Substitutions in an antibody Fv against a clostridial cupin

Our target is a cupin domain-containing protein from Clostridia.

Target sequence: MIRRKDELTKVVGPIEGGKGNITRELLIEGDELKNQAKVFAKLSVPVGGSVGLHEHNKDYEVYYILSGKGEVLDGDKIVQVNEGDVVYAINTKHYIENIGDEELVFLAVIINL

Starting Fv, numbered sequentially along each chain: VH: QVQLTESGPGLVAPSQSLSITCTVSGFSISTNFMHWVRQPPGKGLEWLVVILQDGSAFYNSALKSRLSISKDNSKSQVFLKMNSLQTDDTAMYYCARDSRMDYWGQGTTLTVSS VL: DIELTQSPATLSVTPGDSVSLSCRASQSVENQLHWYQQKSHESPRLLIKYASERESGIPSRFSGSGSGTDFTLSINSVETEDFGMYFCQQNEDMPFTFGGGTKLEIK

Predicted complex (target, then binder):
Amino acid sequence: MIRRKDELTKVVGPIEGGKGNITRELLIEGDELKNQAKVFAKLSVPVGGSVGLHEHNKDYEVYYILSGKGEVLDGDKIVQVNEGDVVYAINTKHYIENIGDEELVFLAVIINL
Amino acid sequence: QVQLTESGPGLVAPSQSLSITCTVSGFSISTNFMHWVRQPPGKGLEWLVVILQDGSAFYNSALKSRLSISKDNSKSQVFLKMNSLQTDDTAMYYCARDSRMDYWGQGTTLTVSS
Amino acid sequence: DIELTQSPATLSVTPGDSVSLSCRASQSVENQLHWYQQKSHESPRLLIKYASERESGIPSRFSGSGSGTDFTLSINSVETEDFGMYFCQQNEDMPFTFGGGTKLEIK
Repeated sequence: MIRRKDELTKVVGPIEGGKGNITRELLIEGDELKNQAKVFAKLSVPVGGSVGLHEHNKDYEVYYILSGKGEVLDGDKIVQVNEGDVVYAINTKHYIENIGDEELVFLAVIINL
Repeated sequence: QVQLTESGPGLVAPSQSLSITCTVSGFSISTNFMHWVRQPPGKGLEWLVVILQDGSAFYNSALKSRLSISKDNSKSQVFLKMNSLQTDDTAMYYCARDSRMDYWGQGTTLTVSS
Repeated sequence: DIELTQSPATLSVTPGDSVSLSCRASQSVENQLHWYQQKSHESPRLLIKYASERESGIPSRFSGSGSGTDFTLSINSVETEDFGMYFCQQNEDMPFTFGGGTKLEIK
């Protein structure tokens, strides 16, 4: 099965109590996730927007930064991330905020443990 | 328009407790970090505490046993409490927002004196 | 905790001079280093974020550079309104910390 970019399900709204409206383009969804993942999506964060602070306990999350500039919480550290960087969150709180002047775009994957 | 306003008791006796409030407008404290920073007269800035979006907090390690932070998202208020006040706690107390402290209040003066 | 050491403690200059203020971190803060100006009887004002990015409304005579442990705030052609205190601050690692400040004063 091939899904074309114009056929992606789009969900727009705040994520995890963050700032602004995040566009999620669902790359695979529902039964396609085979109960192995919770999220496999491309996220677009407006300038000043964020995915709010949240925690992973029985899953882990990976962000792959496609474009823009982000700020993340990594344990007790605040770190800037750029195109090509990977964020890996397991057993921790994290957020990502768009700190650039253009849209922050990344792949987000939540895998069940 | 972003505004932060601190309010507090002004003068407090030693060994008493401080309670000061930061009231904000123009943004939400449910989506932003909030900090307290103090400045003794004629001295530099000392970071005290940050409260995260979910209400969890990180404290200045030297003051952690005396500090407590909380917030009320619906009232747009952040609260700082400090116990066992000493004369060297005399300072201007500021609140500031976000990880890079881009907006600051005007401060509220605390004097600890017998 | 990450210590920030600012030098010099005081800079005495004539308006029109160009100056550099130093901030040294006890360990790497990458680019999570910010600069604030505080004039007498005022709240701090953010000048430079992320080591080198001017905050909106800050004059172009202010610039920041550095990464890791060594950072510089530069003021090209100091104006009379620039006199006051300058602080660096790191938010790489909690607890956040400030430098001791540099006083920029008229010679």

Every structure and binding effect here is computed; none is measured.

We begin with VL Asp93Leu, in CDR-L3. The aspartate forms a salt bridge with target Lys77 but also lies near target Asp76. With this substitution, predicted binding is enhanced. Leucine packs against both residues, and relief of the repulsion probably outweighs the lost bridge. It becomes our running best.

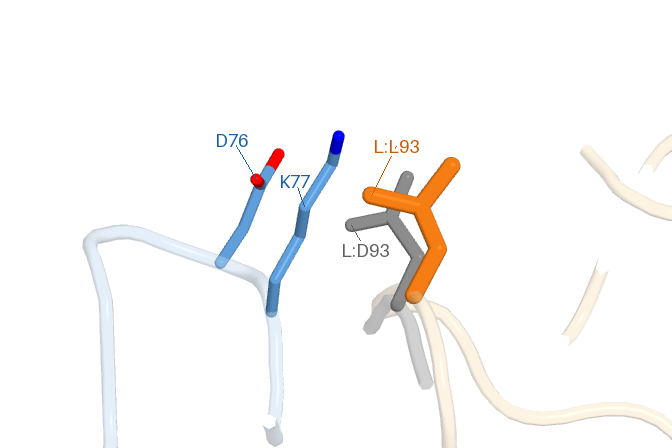
VL Asp93Leu beside target Asp76 and Lys77, with the old side chain gray, the new one orange and target residues blue. Here and below, any dashes link polar atoms that lie close in one sampled model; the text follows the consensus of the predictions, so the two can differ.

Next is VH Asp54Tyr + Ser56Asp + Ser99Val. In CDR-H2, Asp54 touches target Leu53 and pairs with target Lys93, to which Ser56 hydrogen-bonds. Ser99, in CDR-H3, hydrogen-bonds to target Glu71. This mutant is predicted to bind far more weakly than the running best. No reliable complex emerges, perhaps because several polar anchors change at once.

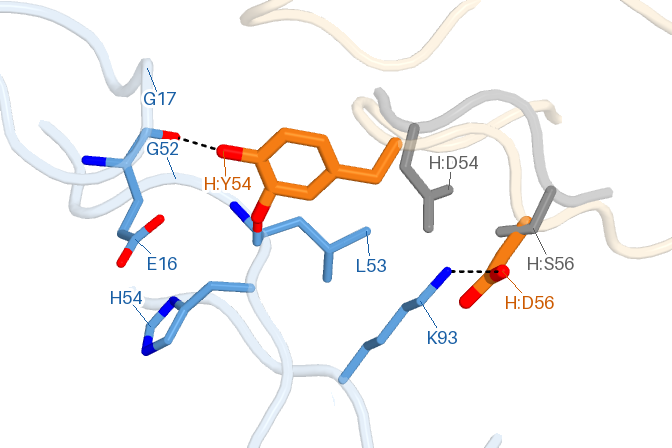
VH Asp54Tyr + Ser56Asp near target Leu53 and Lys93.

Consider VL Gln32Arg + Glu92Tyr + Leu93Asp. Gln32, in CDR-L1, rests on target Ile78, and both it and Glu92 hydrogen-bond to that residue's backbone. Leu93 covers target Asp76 and Lys77. The computed verdict is destabilizing. Tyr92 and Asp93 engage Lys77, and Arg32 pairs with target Glu71, but VH Arg100 and VL Tyr50 lose their bonds to that glutamate. The arginine may merely displace existing partners, and the helpful leucine is gone too.

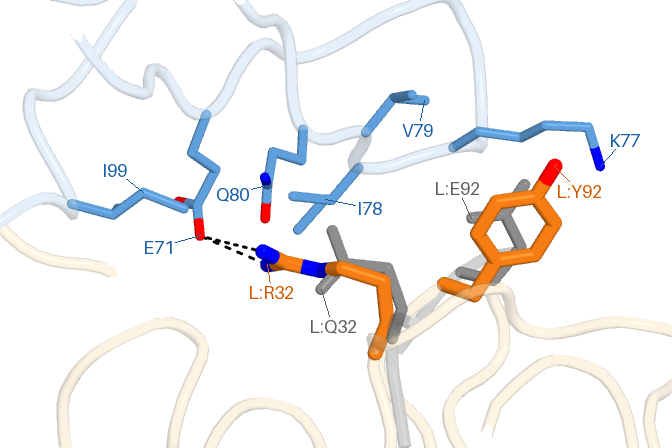
VL Gln32Arg + Glu92Tyr with target Glu71, Lys77 and Ile78.

Now take VL Asn91Tyr alone, where the asparagine just grazes target Ile78. The calculation gives much weaker binding. Tyrosine does pack on Ile78, so the contacts don't explain the loss; the ring may be too bulky here.

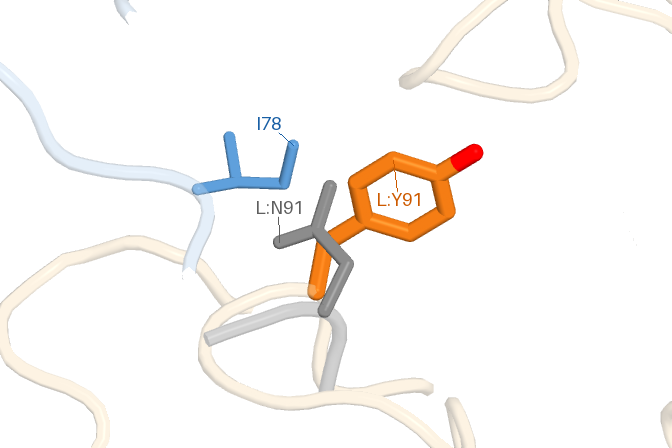
VL Asn91Tyr beside target Ile78.

In VL Asn91Gly + Glu92Tyr, we replace that asparagine and the glutamate whose backbone bonds to target Ile78. With both applied, binding is predicted to improve. Gly91 hardly touches the target, while Tyr92 keeps the backbone bond and lies against target Lys77 and Val79. VL Gln32 and Tyr50 also gain contacts with target Glu71. Covering this strand plausibly helps, though either substitution could contribute. We carry both forward.

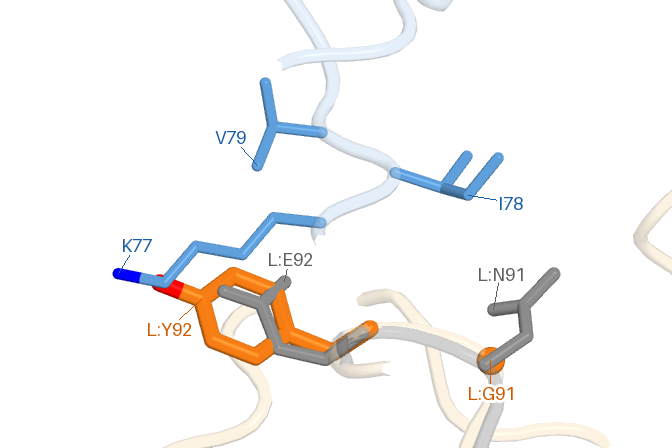
VL Asn91Gly + Glu92Tyr along target Lys77, Ile78 and Val79.

We turn to VH Phe33Tyr + Phe58Gly with VL Gly91Ser. Phe33, in CDR-H1, packs against target Ile78 and Tyr95, Phe58 meets target Asp76, and Gly91 skims Ile78. Modelled binding falls far below the running best. Tyr33 adds a hydrogen bond to Tyr95 and Ser91 makes little contact, but Gly58 and VL Met94 no longer pack on Asp76. Uncovering that loop may be the cost.

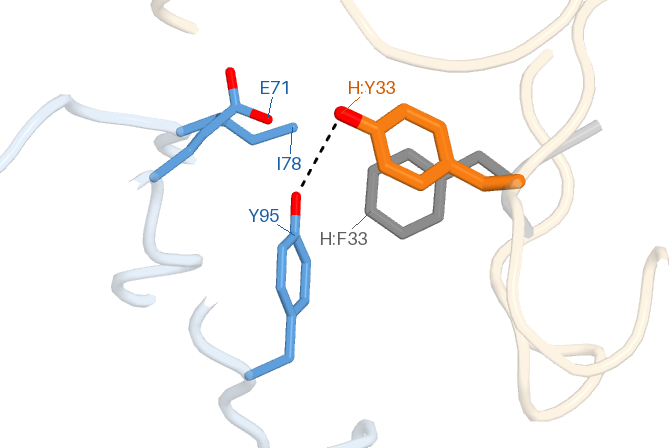
VH Phe33Tyr with target Glu71, Ile78 and Tyr95.

Next comes VL Glu53Trp + Tyr92Arg. Glu53, in CDR-L2, forms a salt bridge with target Lys69, and Tyr92 covers target Lys77 and Val79. The predicted verdict is strongly destabilizing. Trp53 lies on target Lys69 and Ile99, and Arg92 retains only the backbone bond. Giving up a charge pair and aromatic packing together probably accounts for it.

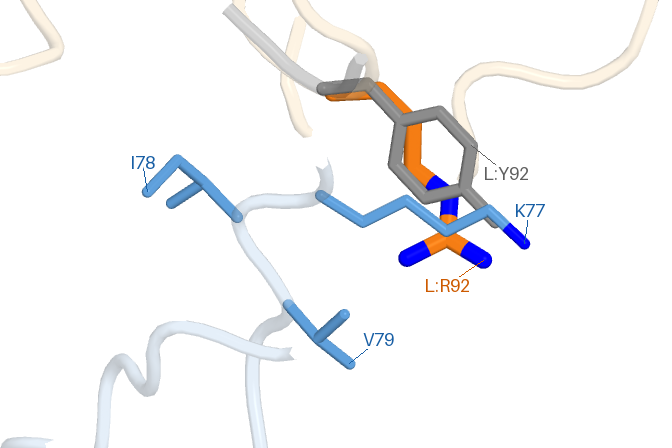
VL Tyr92Arg along target Lys77, Ile78 and Val79.

VL Leu93Met replaces the leucine resting on target Asp76 and Lys77. Computed binding is essentially unaltered. Methionine touches only Lys77, suggesting that shedding the negative charge matters more here than exact shape. We keep leucine.

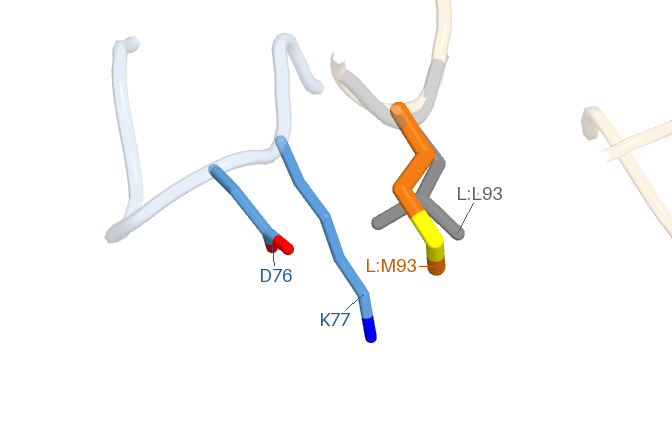
VL Leu93Met beside target Asp76 and Lys77.

Now we combine VH Phe33Met + Gln53Met with VL Gln32Met. Phe33 contacts target Ile78 and Tyr95, and Gln53 contacts target Leu53. Gln32 packs on Ile78 and hydrogen-bonds to its backbone and to target Glu71 and Gln80. With these applied, we expect stronger binding. Met33 keeps both contacts, Met53 adds Tyr95, and Met32 packs against target Glu71, Ile78 and Val79. Flexible nonpolar side chains seem to fit this surface well enough to offset the lost hydrogen bonds. The three enter the running best as a set.

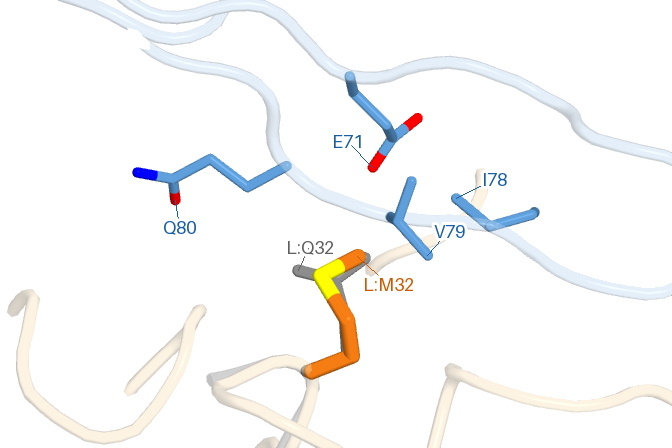
VL Gln32Met among target Glu71, Ile78, Val79 and Gln80.

In VH Asn32Ala + Asp98Ser, both original residues only brush target Lys19. This mutant is predicted to bind about as strongly as the running best. Neither replacement holds a steady contact, so these positions probably contribute little. We leave them as they were.

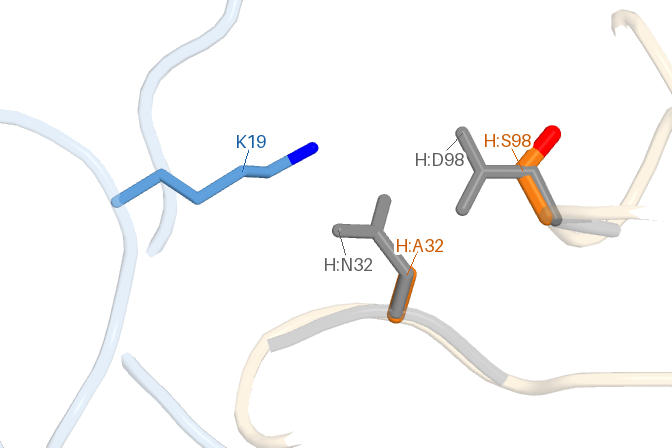
VH Asn32Ala + Asp98Ser near target Lys19.

Consider VH Thr31Tyr + Met33Ile + Ser99Arg. Thr31 touches target Lys19, Met33 covers target Ile78 and Tyr95, and Ser99 bonds to target Glu71. The modelled effect is sharply destabilizing. Tyr31 also reaches target Gly17, and Arg99 forms salt bridges with target Glu71 and Glu97, but it approaches the positive Lys19, while Ile33 loses contact. Repulsion, lost packing and the cost of burying a charge could all contribute.

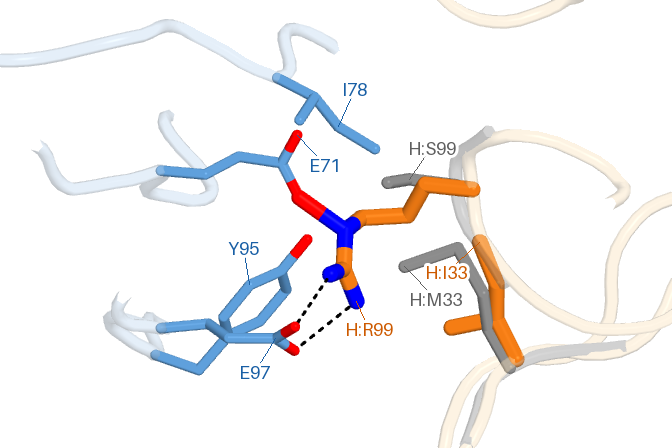
VH Met33Ile + Ser99Arg with target Glu71, Ile78, Tyr95 and Glu97.

Then we have VH Leu52Ile + Ser99Arg with VL Gly91Ser. Leu52 rests on target Leu53, Ser99 bonds to target Glu71, and Gly91 grazes target Ile78. We compute much weaker binding. Ile52 and Ser91 preserve those contacts, and Arg99 again bridges target Glu71 and Glu97. The contacts offer no clear explanation. Arginine may crowd the site, but Ser91 has also appeared in a weaker mutant before.

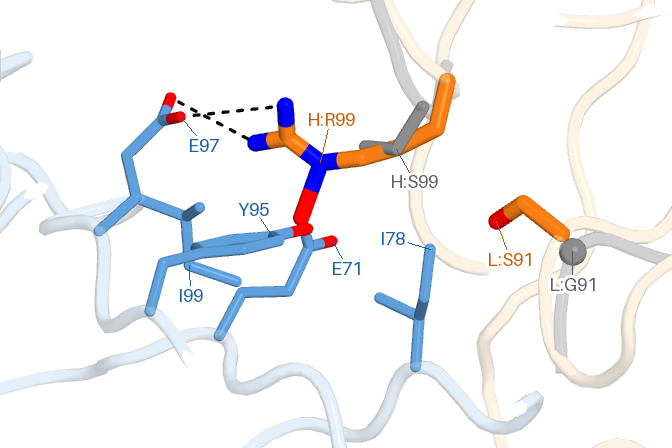
VH Ser99Arg and VL Gly91Ser near target Glu71, Ile78 and Glu97.

Next we pair VH Met33Tyr with VL Leu93Phe. The methionine lies on target Ile78 and Tyr95, the leucine on target Asp76 and Lys77. With both applied, predicted binding is greatly reduced. The rings keep those partners, but VL Asn31, Met32 and Tyr92 lose packing on target Gln80, Glu71 and Val79, respectively. The rigid rings may shift how VL sits.

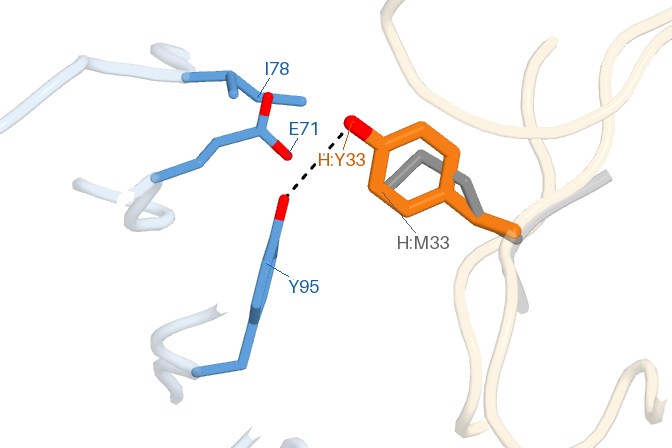
VH Met33Tyr with target Glu71, Ile78 and Tyr95.

VH Leu52Gly + Ser99Thr alters the residues touching target Leu53 and Glu71. This mutant is expected to bind more weakly than the running best. Thr99 keeps the hydrogen bond and adds packing on target Ile78, which VH Met33 loses. Gly52 scarcely reaches Leu53, and VH Ser56 loses its bond to target Lys93. Removing the leucine may loosen CDR-H2, though threonine could share the blame.

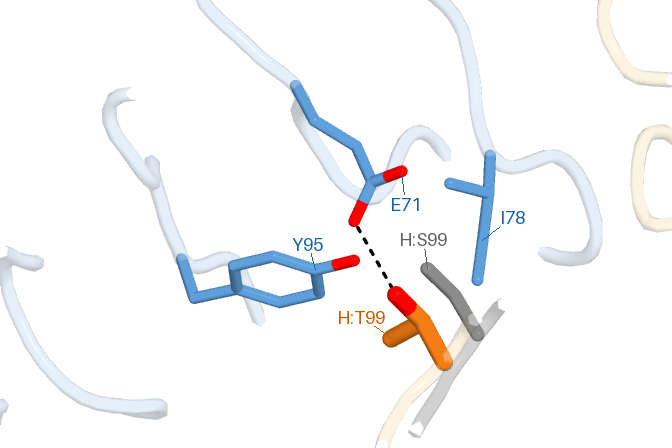
VH Ser99Thr with target Glu71, Ile78 and Tyr95.

Take VH Asp54Gln with VL Met32Glu + Met94His. Asp54 pairs with target Lys93, and Met32 covers target Glu71, Ile78 and Val79. Met94 packs on target Asp76 and Ile78 and shares a backbone hydrogen bond with Asp76. The computed verdict is heavily destabilizing. There is no dependable pose to inspect, but removing a salt bridge and placing an acid beside Glu71 are plausible causes.

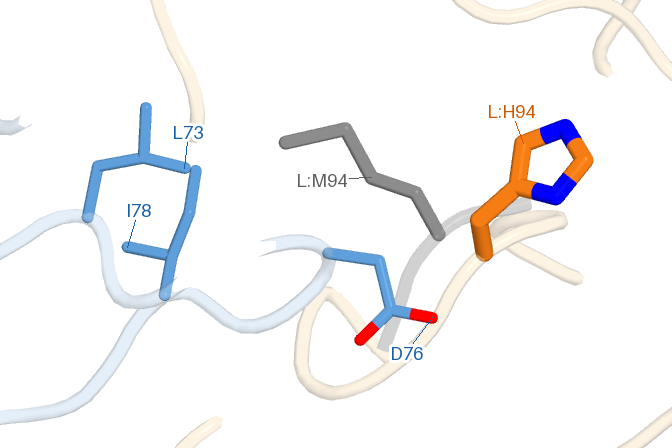
VL Met94His, laid onto the earlier design's pose, with target Leu73, Asp76 and Ile78.

Now consider VH Met53Trp with VL Tyr50Trp + Gly91Tyr. Met53 touches target Leu53 and Tyr95, Tyr50 bonds to target Glu71 and rests on target Ile99, and Gly91 skims target Ile78. The model gives far weaker binding. Both tryptophans retain their packing, but the Glu71 bond disappears, and Tyr91 presses on Ile78. Tyrosine there was costly on its own, making it a likely contributor.

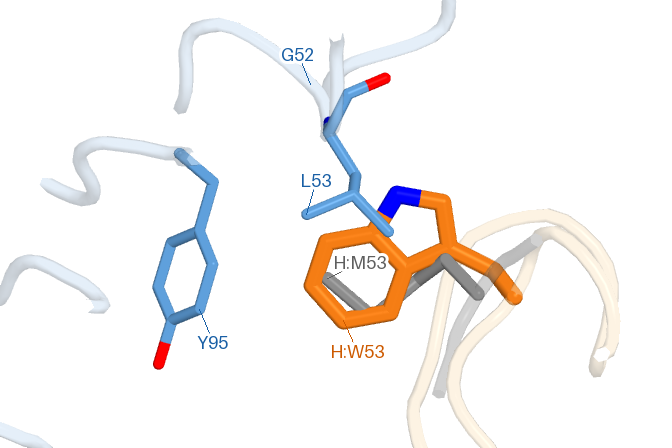
VH Met53Trp with target Gly52, Leu53 and Tyr95.

We turn to VH Ile29Leu with VL Gly91Asn. Ile29 has no stable target contact, and Gly91 only brushes target Ile78. With these applied, predicted binding is maintained. Leu29 stays clear of the target, and Asn91 lightly touches target Glu71 and Ile78. Asparagine seems about as good as glycine, hinting that VL Tyr92 supplied the earlier gain. The running best stands.

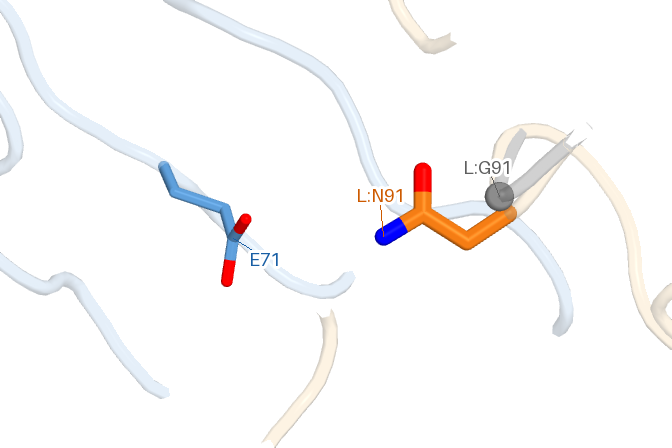
VL Gly91Asn near target Glu71.

Our best design overall carries VH Phe33Met + Gln53Met and VL Gln32Met + Asn91Gly + Glu92Tyr + Asp93Leu. It is predicted to bind far better than the starting Fv, with a confidently modelled interface.

Final sequence: VH: QVQLTESGPGLVAPSQSLSITCTVSGFSISTNMMHWVRQPPGKGLEWLVVILMDGSAFYNSALKSRLSISKDNSKSQVFLKMNSLQTDDTAMYYCARDSRMDYWGQGTTLTVSS VL: DIELTQSPATLSVTPGDSVSLSCRASQSVENMLHWYQQKSHESPRLLIKYASERESGIPSRFSGSGSGTDFTLSINSVETEDFGMYFCQQGYLMPFTFGGGTKLEIK

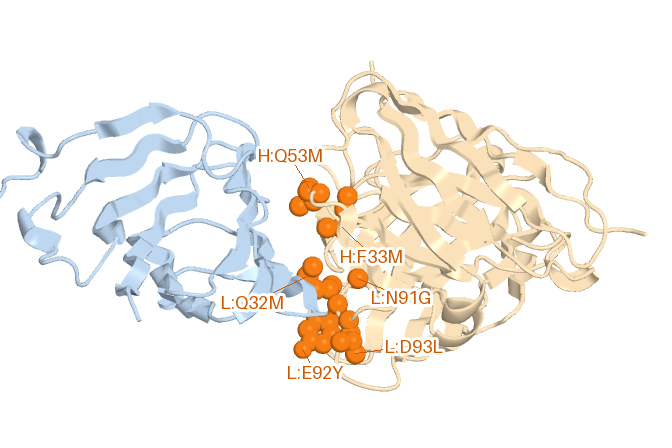
The final complex, with the target pale blue, the binder pale orange and side chains that differ from the start as orange spheres.

So what does this target want? The predictions favor nonpolar cover over target Asp76 through Val79: methionine at VL 32, tyrosine at VL 92, and leucine or methionine at VL 93. VL Met94, VL Phe96 and VH Phe58 complete that cover, and VL 92 and 94 supply backbone hydrogen bonds. Around target Leu53, Ile78 and Tyr95, they favor VH Met33, Leu52 and Met53.

They also favor keeping the polar partners: VH Asp54 and Ser56 for target Lys93, VH Ser99 and VL Tyr50 for target Glu71, VH Arg100 for target Glu97, VL Glu53 for target Lys69, and VL Asn31 for target Gln80.

The clearest things to avoid are tyrosine at VL 91, where glycine or asparagine fits, and aspartate at VL 93. Tyrosine at VH 33, serine at VL 91, and arginines reaching for target Glu71 from VH 99 or VL 32 are suspect too, though they appear only in combinations. In these predictions, well-fitted packing tends to pay better than an extra salt bridge.